Engineer: The target is a CHC2 zinc finger domain-containing protein from Oscillospiraceae.

Target sequence: MIDFREIRAWVPAQDAVRFYGAKFDHRGWAICPFHGDTHPSISFKNGRFRCWSCGASGDALDYVSRLFDLDSVQAGQKLDADFHLGLSREHIDAREMERQETERRAIAGLHERFETWRGKTIDRLNEVCYIAHTSLKRLPAPLSDREALAVRFSARAGYFSDLLEAGTPEDQAKIFQEREEVDAWTARILNGS

Starting minibinder: MRFRVRIRIRIDSDPEEFAKEALETLKSNGITNVSVTAVEDEDDPNFYYLTLDTDEDEEEEKQ

Analyst: None of these binders has been made or tested, so the structures and binding effects are all predictions.

Engineer: Take R2L with L52F. Binder Arg2, in the first strand, grazes target Ala155, and Leu52, in the third, rests against target Leu136. Does the pair help or hurt?

Analyst: It is predicted to hurt, so the starting design remains the reference, our best so far. The variant has no reliable placement on the target. Phenylalanine may be too bulky beside Leu136, but either swap could be responsible.

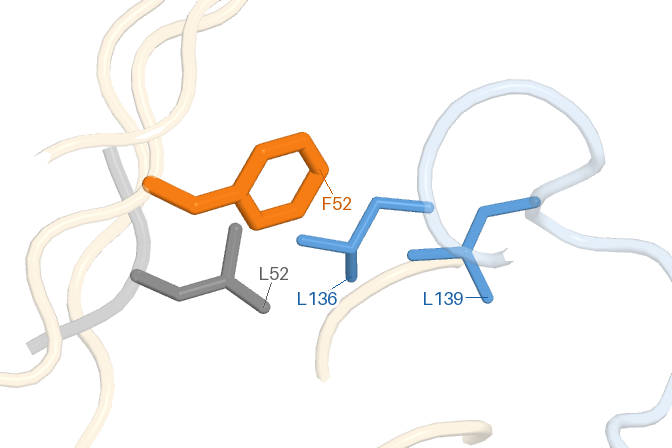
L52F is shown near target Leu136 and Leu139, with the old side chain gray, the new one orange and target residues blue. These views use one predicted model apiece and draw its polar contacts as dashes; some don't hold up in repeat predictions, and the text doesn't count them.

Engineer: Binder Phe18, in the first helix, lies against target loop residues Leu139 and Pro140. Would F18E be preferred over the reference?

Analyst: No, the reference is predicted to bind far better. No dependable binding arrangement emerges, probably because a charged carboxylate is a poor substitute for a ring covering nonpolar side chains.

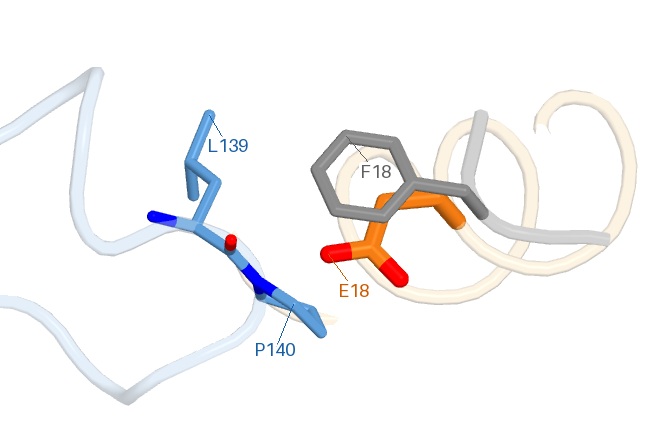
F18E is overlaid on the earlier pose, beside target Leu139 and Pro140.

Engineer: Binder Ile7, in the first strand, contacts His133, Leu136 and Lys137 on a target helix. Helical Ala22 meets target Leu139. How does I7V with A22L rank against the reference?

Analyst: The reference is expected to bind far more strongly, and the variant's position is uncertain. Valine could leave a gap while leucine crowds Leu139, though their effects can't be separated.

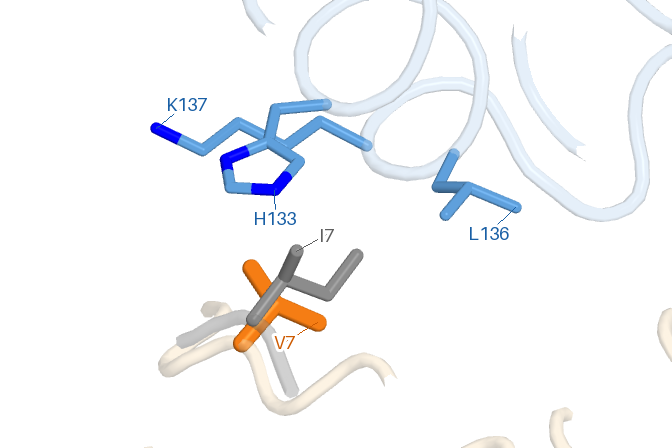
I7V is overlaid on the earlier pose, with target His133, Leu136 and Lys137.

Engineer: Binder Arg8, also in the first strand, only brushes target Lys137. Does R8Q help or hurt?

Analyst: It hurts in the prediction, leaving no trustworthy pose. Such a marginal contact doesn't explain the loss.

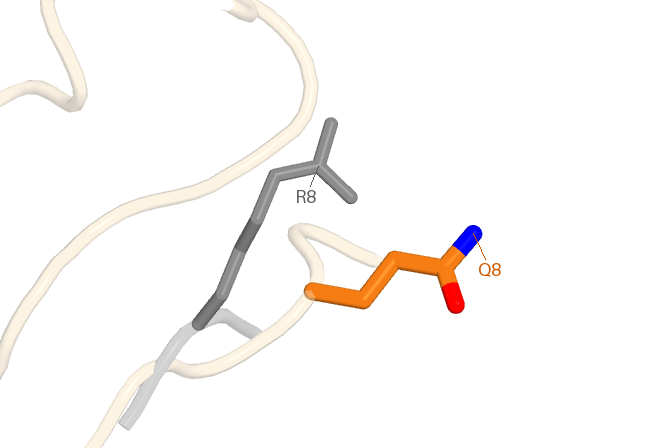
R8Q is overlaid on the earlier pose, with no target residue near enough to draw.

Engineer: Binder Asn29, in the first helix, touches target Leu143 and Ala148 and hydrogen-bonds to the Leu143 backbone. Thr54, in the third strand, has no steady contact. Would N29S with T54Y be preferred?

Analyst: Yes, it is predicted to bind better, and both swaps enter the reference. Ser29 only skims its predecessor's partners, while Tyr54 hydrogen-bonds to the backbone of target Val151. Binder Phe3 moves from Val151 to target Ala155 and Arg156, Val5 gains target Ser154, and Met1 leaves Arg156. Tyrosine's reach and the resettled strand may both contribute, but neither swap can take the credit alone.

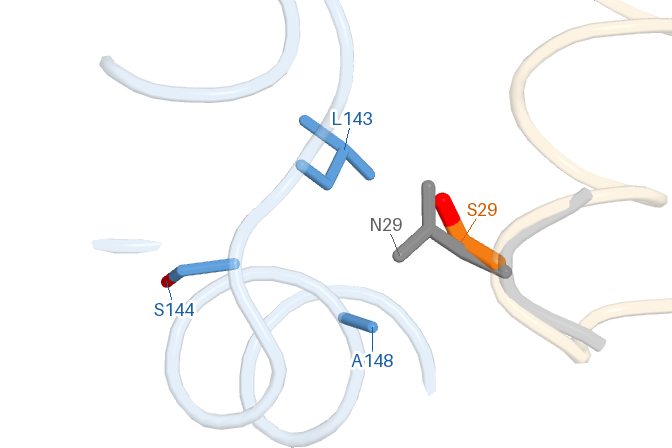
N29S is shown with target Leu143, Ser144 and Ala148.

Engineer: Binder Arg8 is still just grazing target Lys137. Where does R8P rank against the new reference?

Analyst: They look equivalent in predicted binding, so the reference stands. Pro8 keeps the faint contact, although proline usually disturbs strands. Positive charge seems unnecessary here, which leaves the glutamine result unexplained.

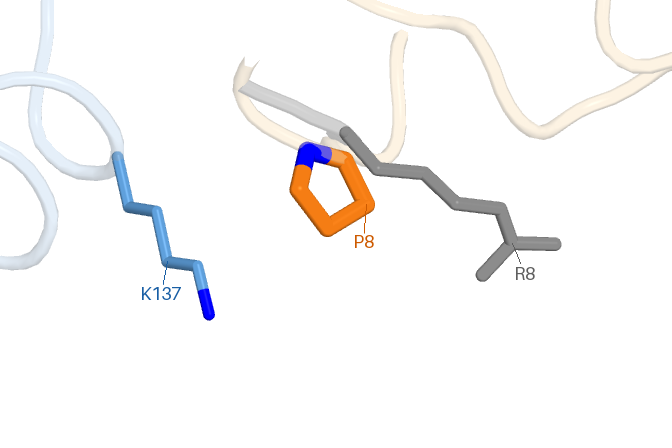
R8P is shown beside target Lys137.

Engineer: Binder Ile7 sits against target His133, Leu136 and Lys137, while Asp44, in a loop, has no lasting contact. Does I7M with D44R help or hurt?

Analyst: The prediction is that it hurts. Met7 keeps the same partners and Arg44 finds none, but binder Val5 loses target Ser154, and Ile9 loses Lys137. Flexible methionine may seat the strand less well than branched isoleucine, though this pair doesn't isolate it.

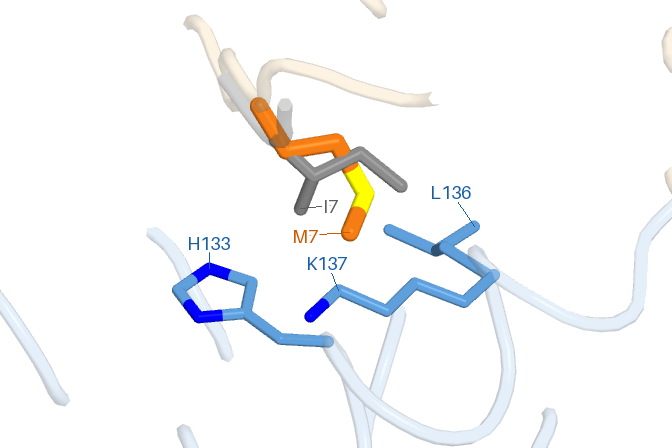
I7M is shown among target His133, Leu136 and Lys137.

Engineer: Binder Tyr54 hydrogen-bonds to the target's Val151 backbone, and Lys62, in the second helix, makes no regular contact. Would Y54R with K62R be preferred?

Analyst: No, neither is expected to bind better, and the reference is kept. Arg54 gives up that bond and sits near the like charge of target Arg152, while Arg62 brushes target Glu181. The first strand shifts back toward its starting contacts, with binder Met1 on target Arg156, Phe3 on Val151 and Val5 on Leu136. That may compensate, so the tyrosine's bond doesn't look indispensable.

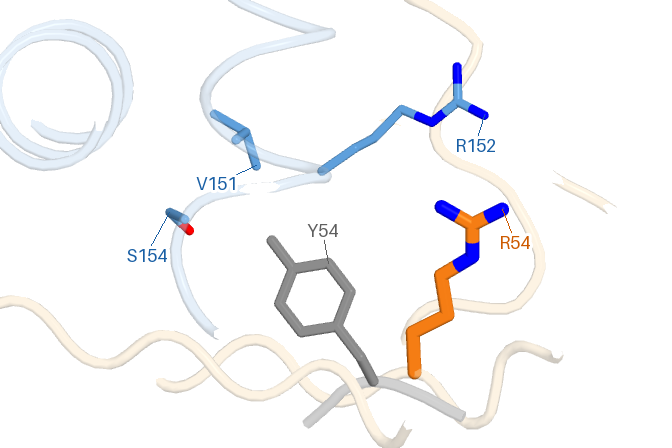
Y54R is shown with target Val151, Arg152 and Ser154.

Engineer: Binder Thr25, in the first helix, nestles against target Leu139 and Pro140 and hydrogen-bonds to the Pro140 backbone. Which binds more strongly, T25W or the reference?

Analyst: The reference, by a large predicted margin. The variant finds no convincing placement. Tryptophan lacks threonine's hydroxyl and is probably too big to fit so close to the target loop.

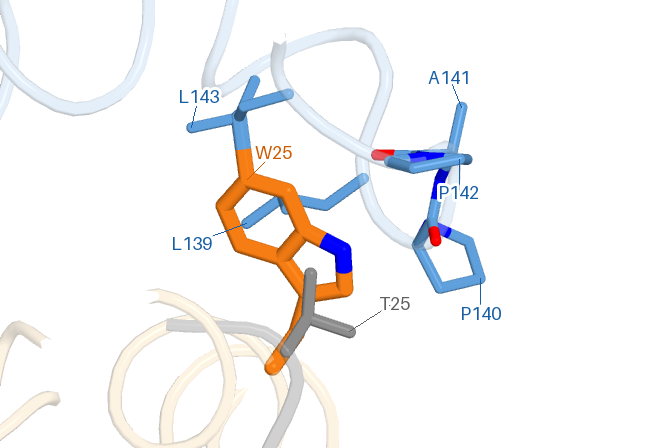
T25W is shown with target Leu139, Pro140, Ala141, Pro142 and Leu143.

Engineer: Binder Arg8 lightly touches target Lys137, and Glu21, in the first helix, leans on target Pro140. Does R8K with E21K help or hurt?

Analyst: Neither, as predicted, so neither swap is kept. Each lysine retains the old contact. Pro140 is uncharged and may need only a few side-chain carbons beside it, which would explain why reversing the charge at position 21 is tolerated.

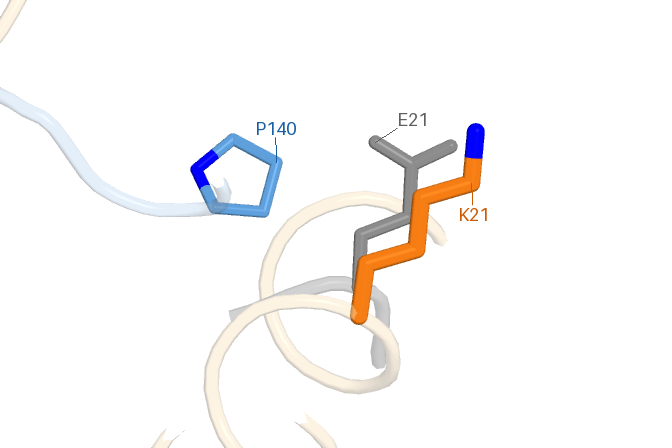
E21K is shown beside target Pro140.

Engineer: Back to binder Ile7, against target His133, Leu136 and Lys137. Would I7E be preferred over the reference?

Analyst: No, the reference has the better predicted binding. Glu7 keeps those neighbours and adds a hydrogen bond to His133 and a salt bridge to Lys137, while binder Val5 loses target Ser154. The polar bonds probably don't repay the cost of stripping water from a carboxylate and giving up isoleucine's nonpolar fit against Leu136.

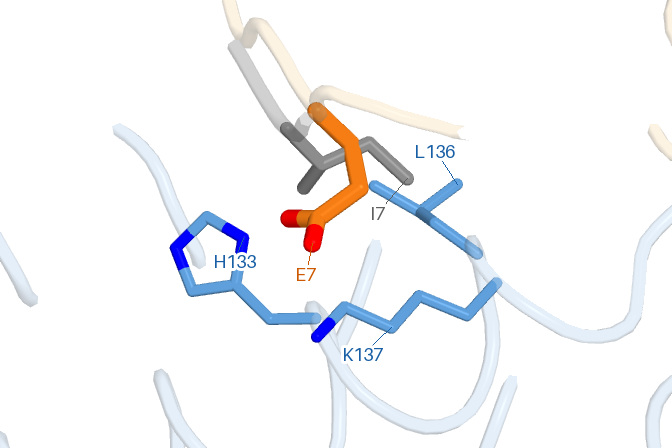
I7E is shown with target His133, Leu136 and Lys137.

Engineer: Binder Phe18 covers target Leu139 and Pro140. How does F18V rank against the reference?

Analyst: The reference is modelled as the stronger binder. Val18 loses Leu139 and hardly reaches Pro140. The first strand also shifts: binder Phe3 leaves target Arg156, Val5 trades Ser154 and Ala155 for Leu136, and Met1 gains Ala155. Taken with the glutamate result, this suggests position 18 needs size as well as nonpolar character.

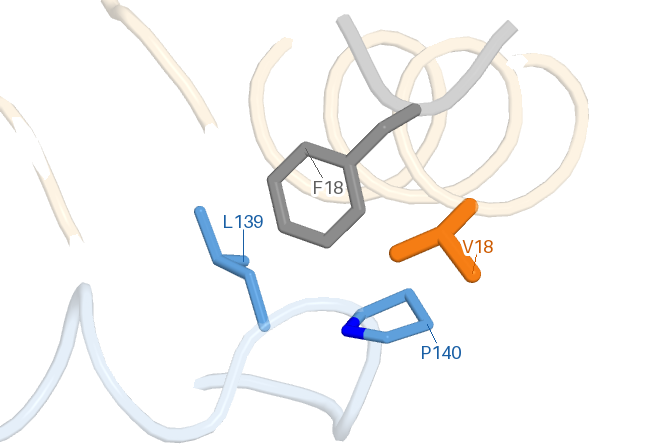
F18V is shown beside target Leu139 and Pro140.

Engineer: Binder Phe3, in the first strand, lies against Ala155, Arg156 and Tyr159 on a target helix. Does F3L help or hurt?

Analyst: It is predicted to help greatly, and it joins the reference. Leu3 keeps the same partners, while binder Ile31 gains contact with target Arg152 and Tyr54 adds a hydrogen bond to target Ser154. The smaller side chain may let the binder settle more snugly along this helix.

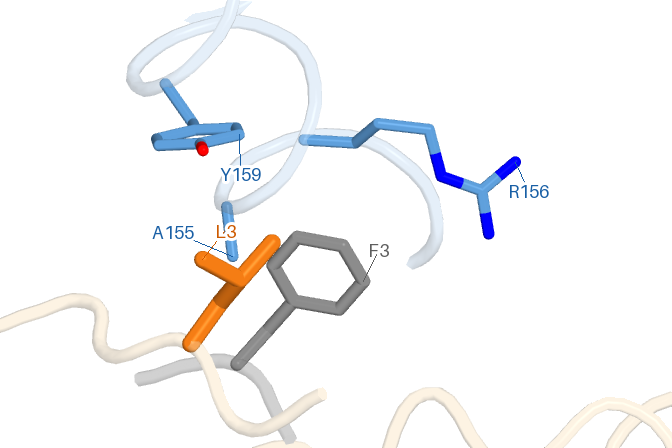
F3L is shown with target Ala155, Arg156 and Tyr159.

Engineer: Binder Asp44 still has no steady partner on the target. Would D44R alone be preferred?

Analyst: No, predicted binding is about the same, and the reference stays. Arg44 makes no steady contact either. That points to I7M as the likelier cause of the earlier loss with this swap, although the reference has changed since.

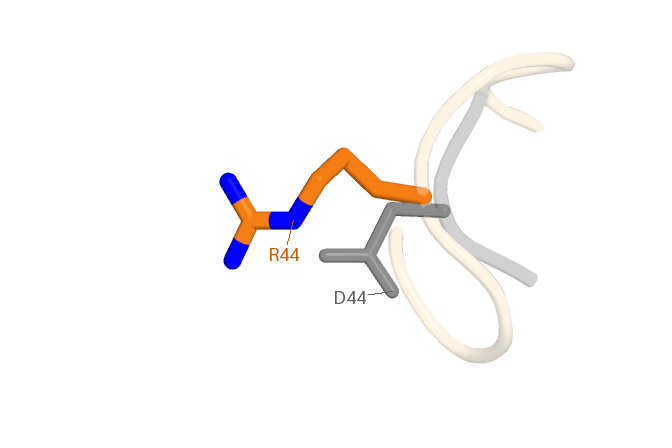
D44R is shown with the old binder overlaid on the new pose and no target residue near enough to draw.

Engineer: Binder Ile31, in a loop, fits against target Ala148, Val151 and Arg152. Glu61, in the second helix, has no consistent contact. Rank I31K with E61Q against the reference.

Analyst: The reference is predicted to be far stronger, and the variant can't be placed reliably. I suspect Lys31, which would bring a positive charge to a largely nonpolar patch next to Arg152, but the pair doesn't prove it.

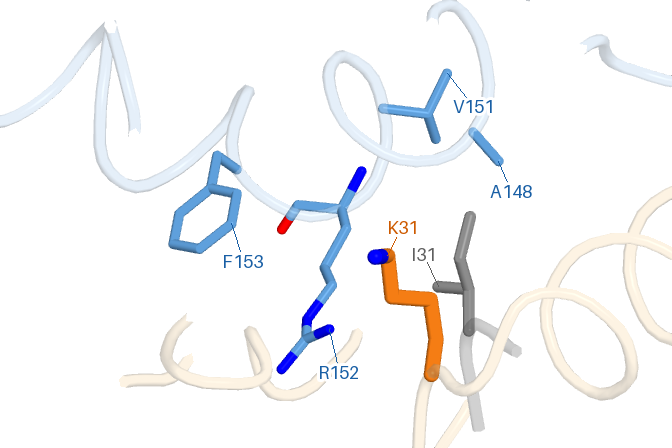
I31K is overlaid on the earlier pose, with target Ala148, Val151, Arg152 and Phe153.

Engineer: Binder Glu21 rests on target Pro140. Does E21N help or hurt?

Analyst: Neither in the prediction, so the reference is unchanged. Asn21 keeps the contact. With acidic, basic and neutral residues all tolerated, charge seems to matter little here.

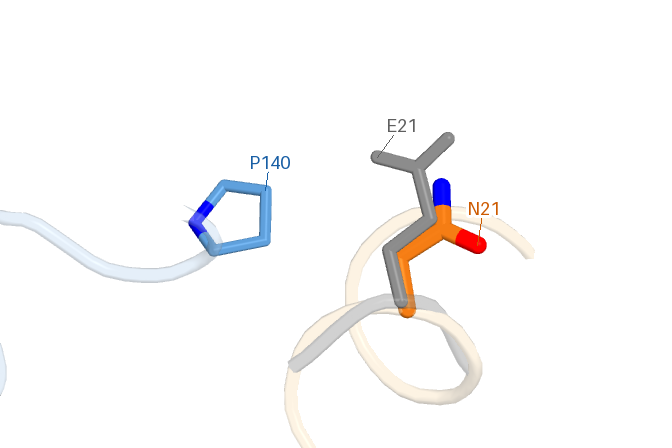
E21N is shown next to target Pro140.

Engineer: Binder Ile7 contacts target His133, Leu136 and Lys137, while Asn33, in a loop, has no stable contact. Would I7M with N33G be preferred?

Analyst: No, the reference is expected to bind far better. Met7 keeps its neighbours and Gly33 gains none, but binder Ile9 loses target Lys137 and Ile31 loses target Arg152. Ile9 lets go in both methionine designs, which implicates I7M. Glycine may also loosen the loop holding Ile31.

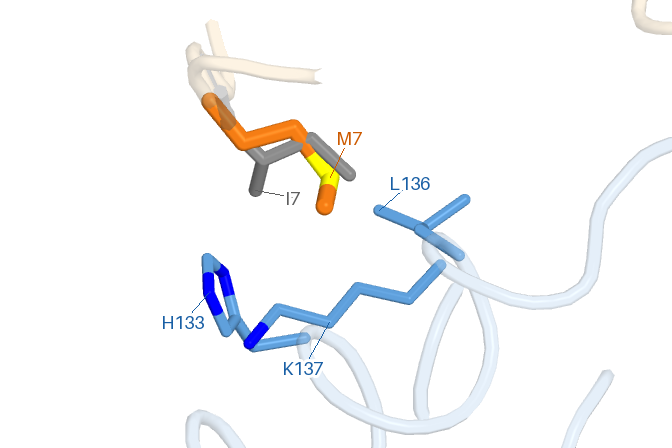
I7M is shown against target His133, Leu136 and Lys137.

Engineer: Which design is best overall?

Analyst: The one carrying F3L, N29S and T54Y. It is predicted to bind far better than the start, with a confidently modelled interface.

Its sequence is: MRLRVRIRIRIDSDPEEFAKEALETLKSSGITNVSVTAVEDEDDPNFYYLTLDYDEDEEEEKQ

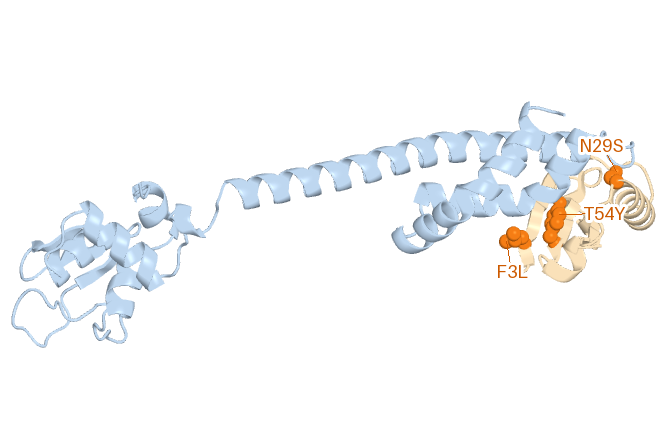
The whole final complex shows the target in pale blue and the binder in pale orange, with side chains that differ from the start as orange spheres.

Engineer: What does this target want from a binder?

Analyst: The predictions favor closely fitted nonpolar side chains along its helices and the loop between them. On the binder's first strand, that means leucine over phenylalanine at position 3, against target Ala155, Arg156 and Tyr159, and isoleucine at position 7, against His133, Leu136 and Lys137. Binder Leu52 also meets Leu136, and Ile31 covers target Ala148, Val151 and Arg152, though the evidence for both comes from paired swaps.

At the target's Leu139 and Pro140, the predictions favor a large nonpolar residue such as binder Phe18 and a small hydrogen-bonding one such as Thr25, with Ala22 and Leu26 alongside. Binder Tyr54, which arrives together with Ser29, bonds to target Ser154 and the Val151 backbone, and Glu56 forms a salt bridge with target Arg156. Binder positions 21 and 44 look permissive.

The predictions argue against shrinking Phe18, putting a bulky ring at position 25, or placing charge on the nonpolar contacts, even where it makes a salt bridge. Every design that replaces Ile7 is predicted to bind less well.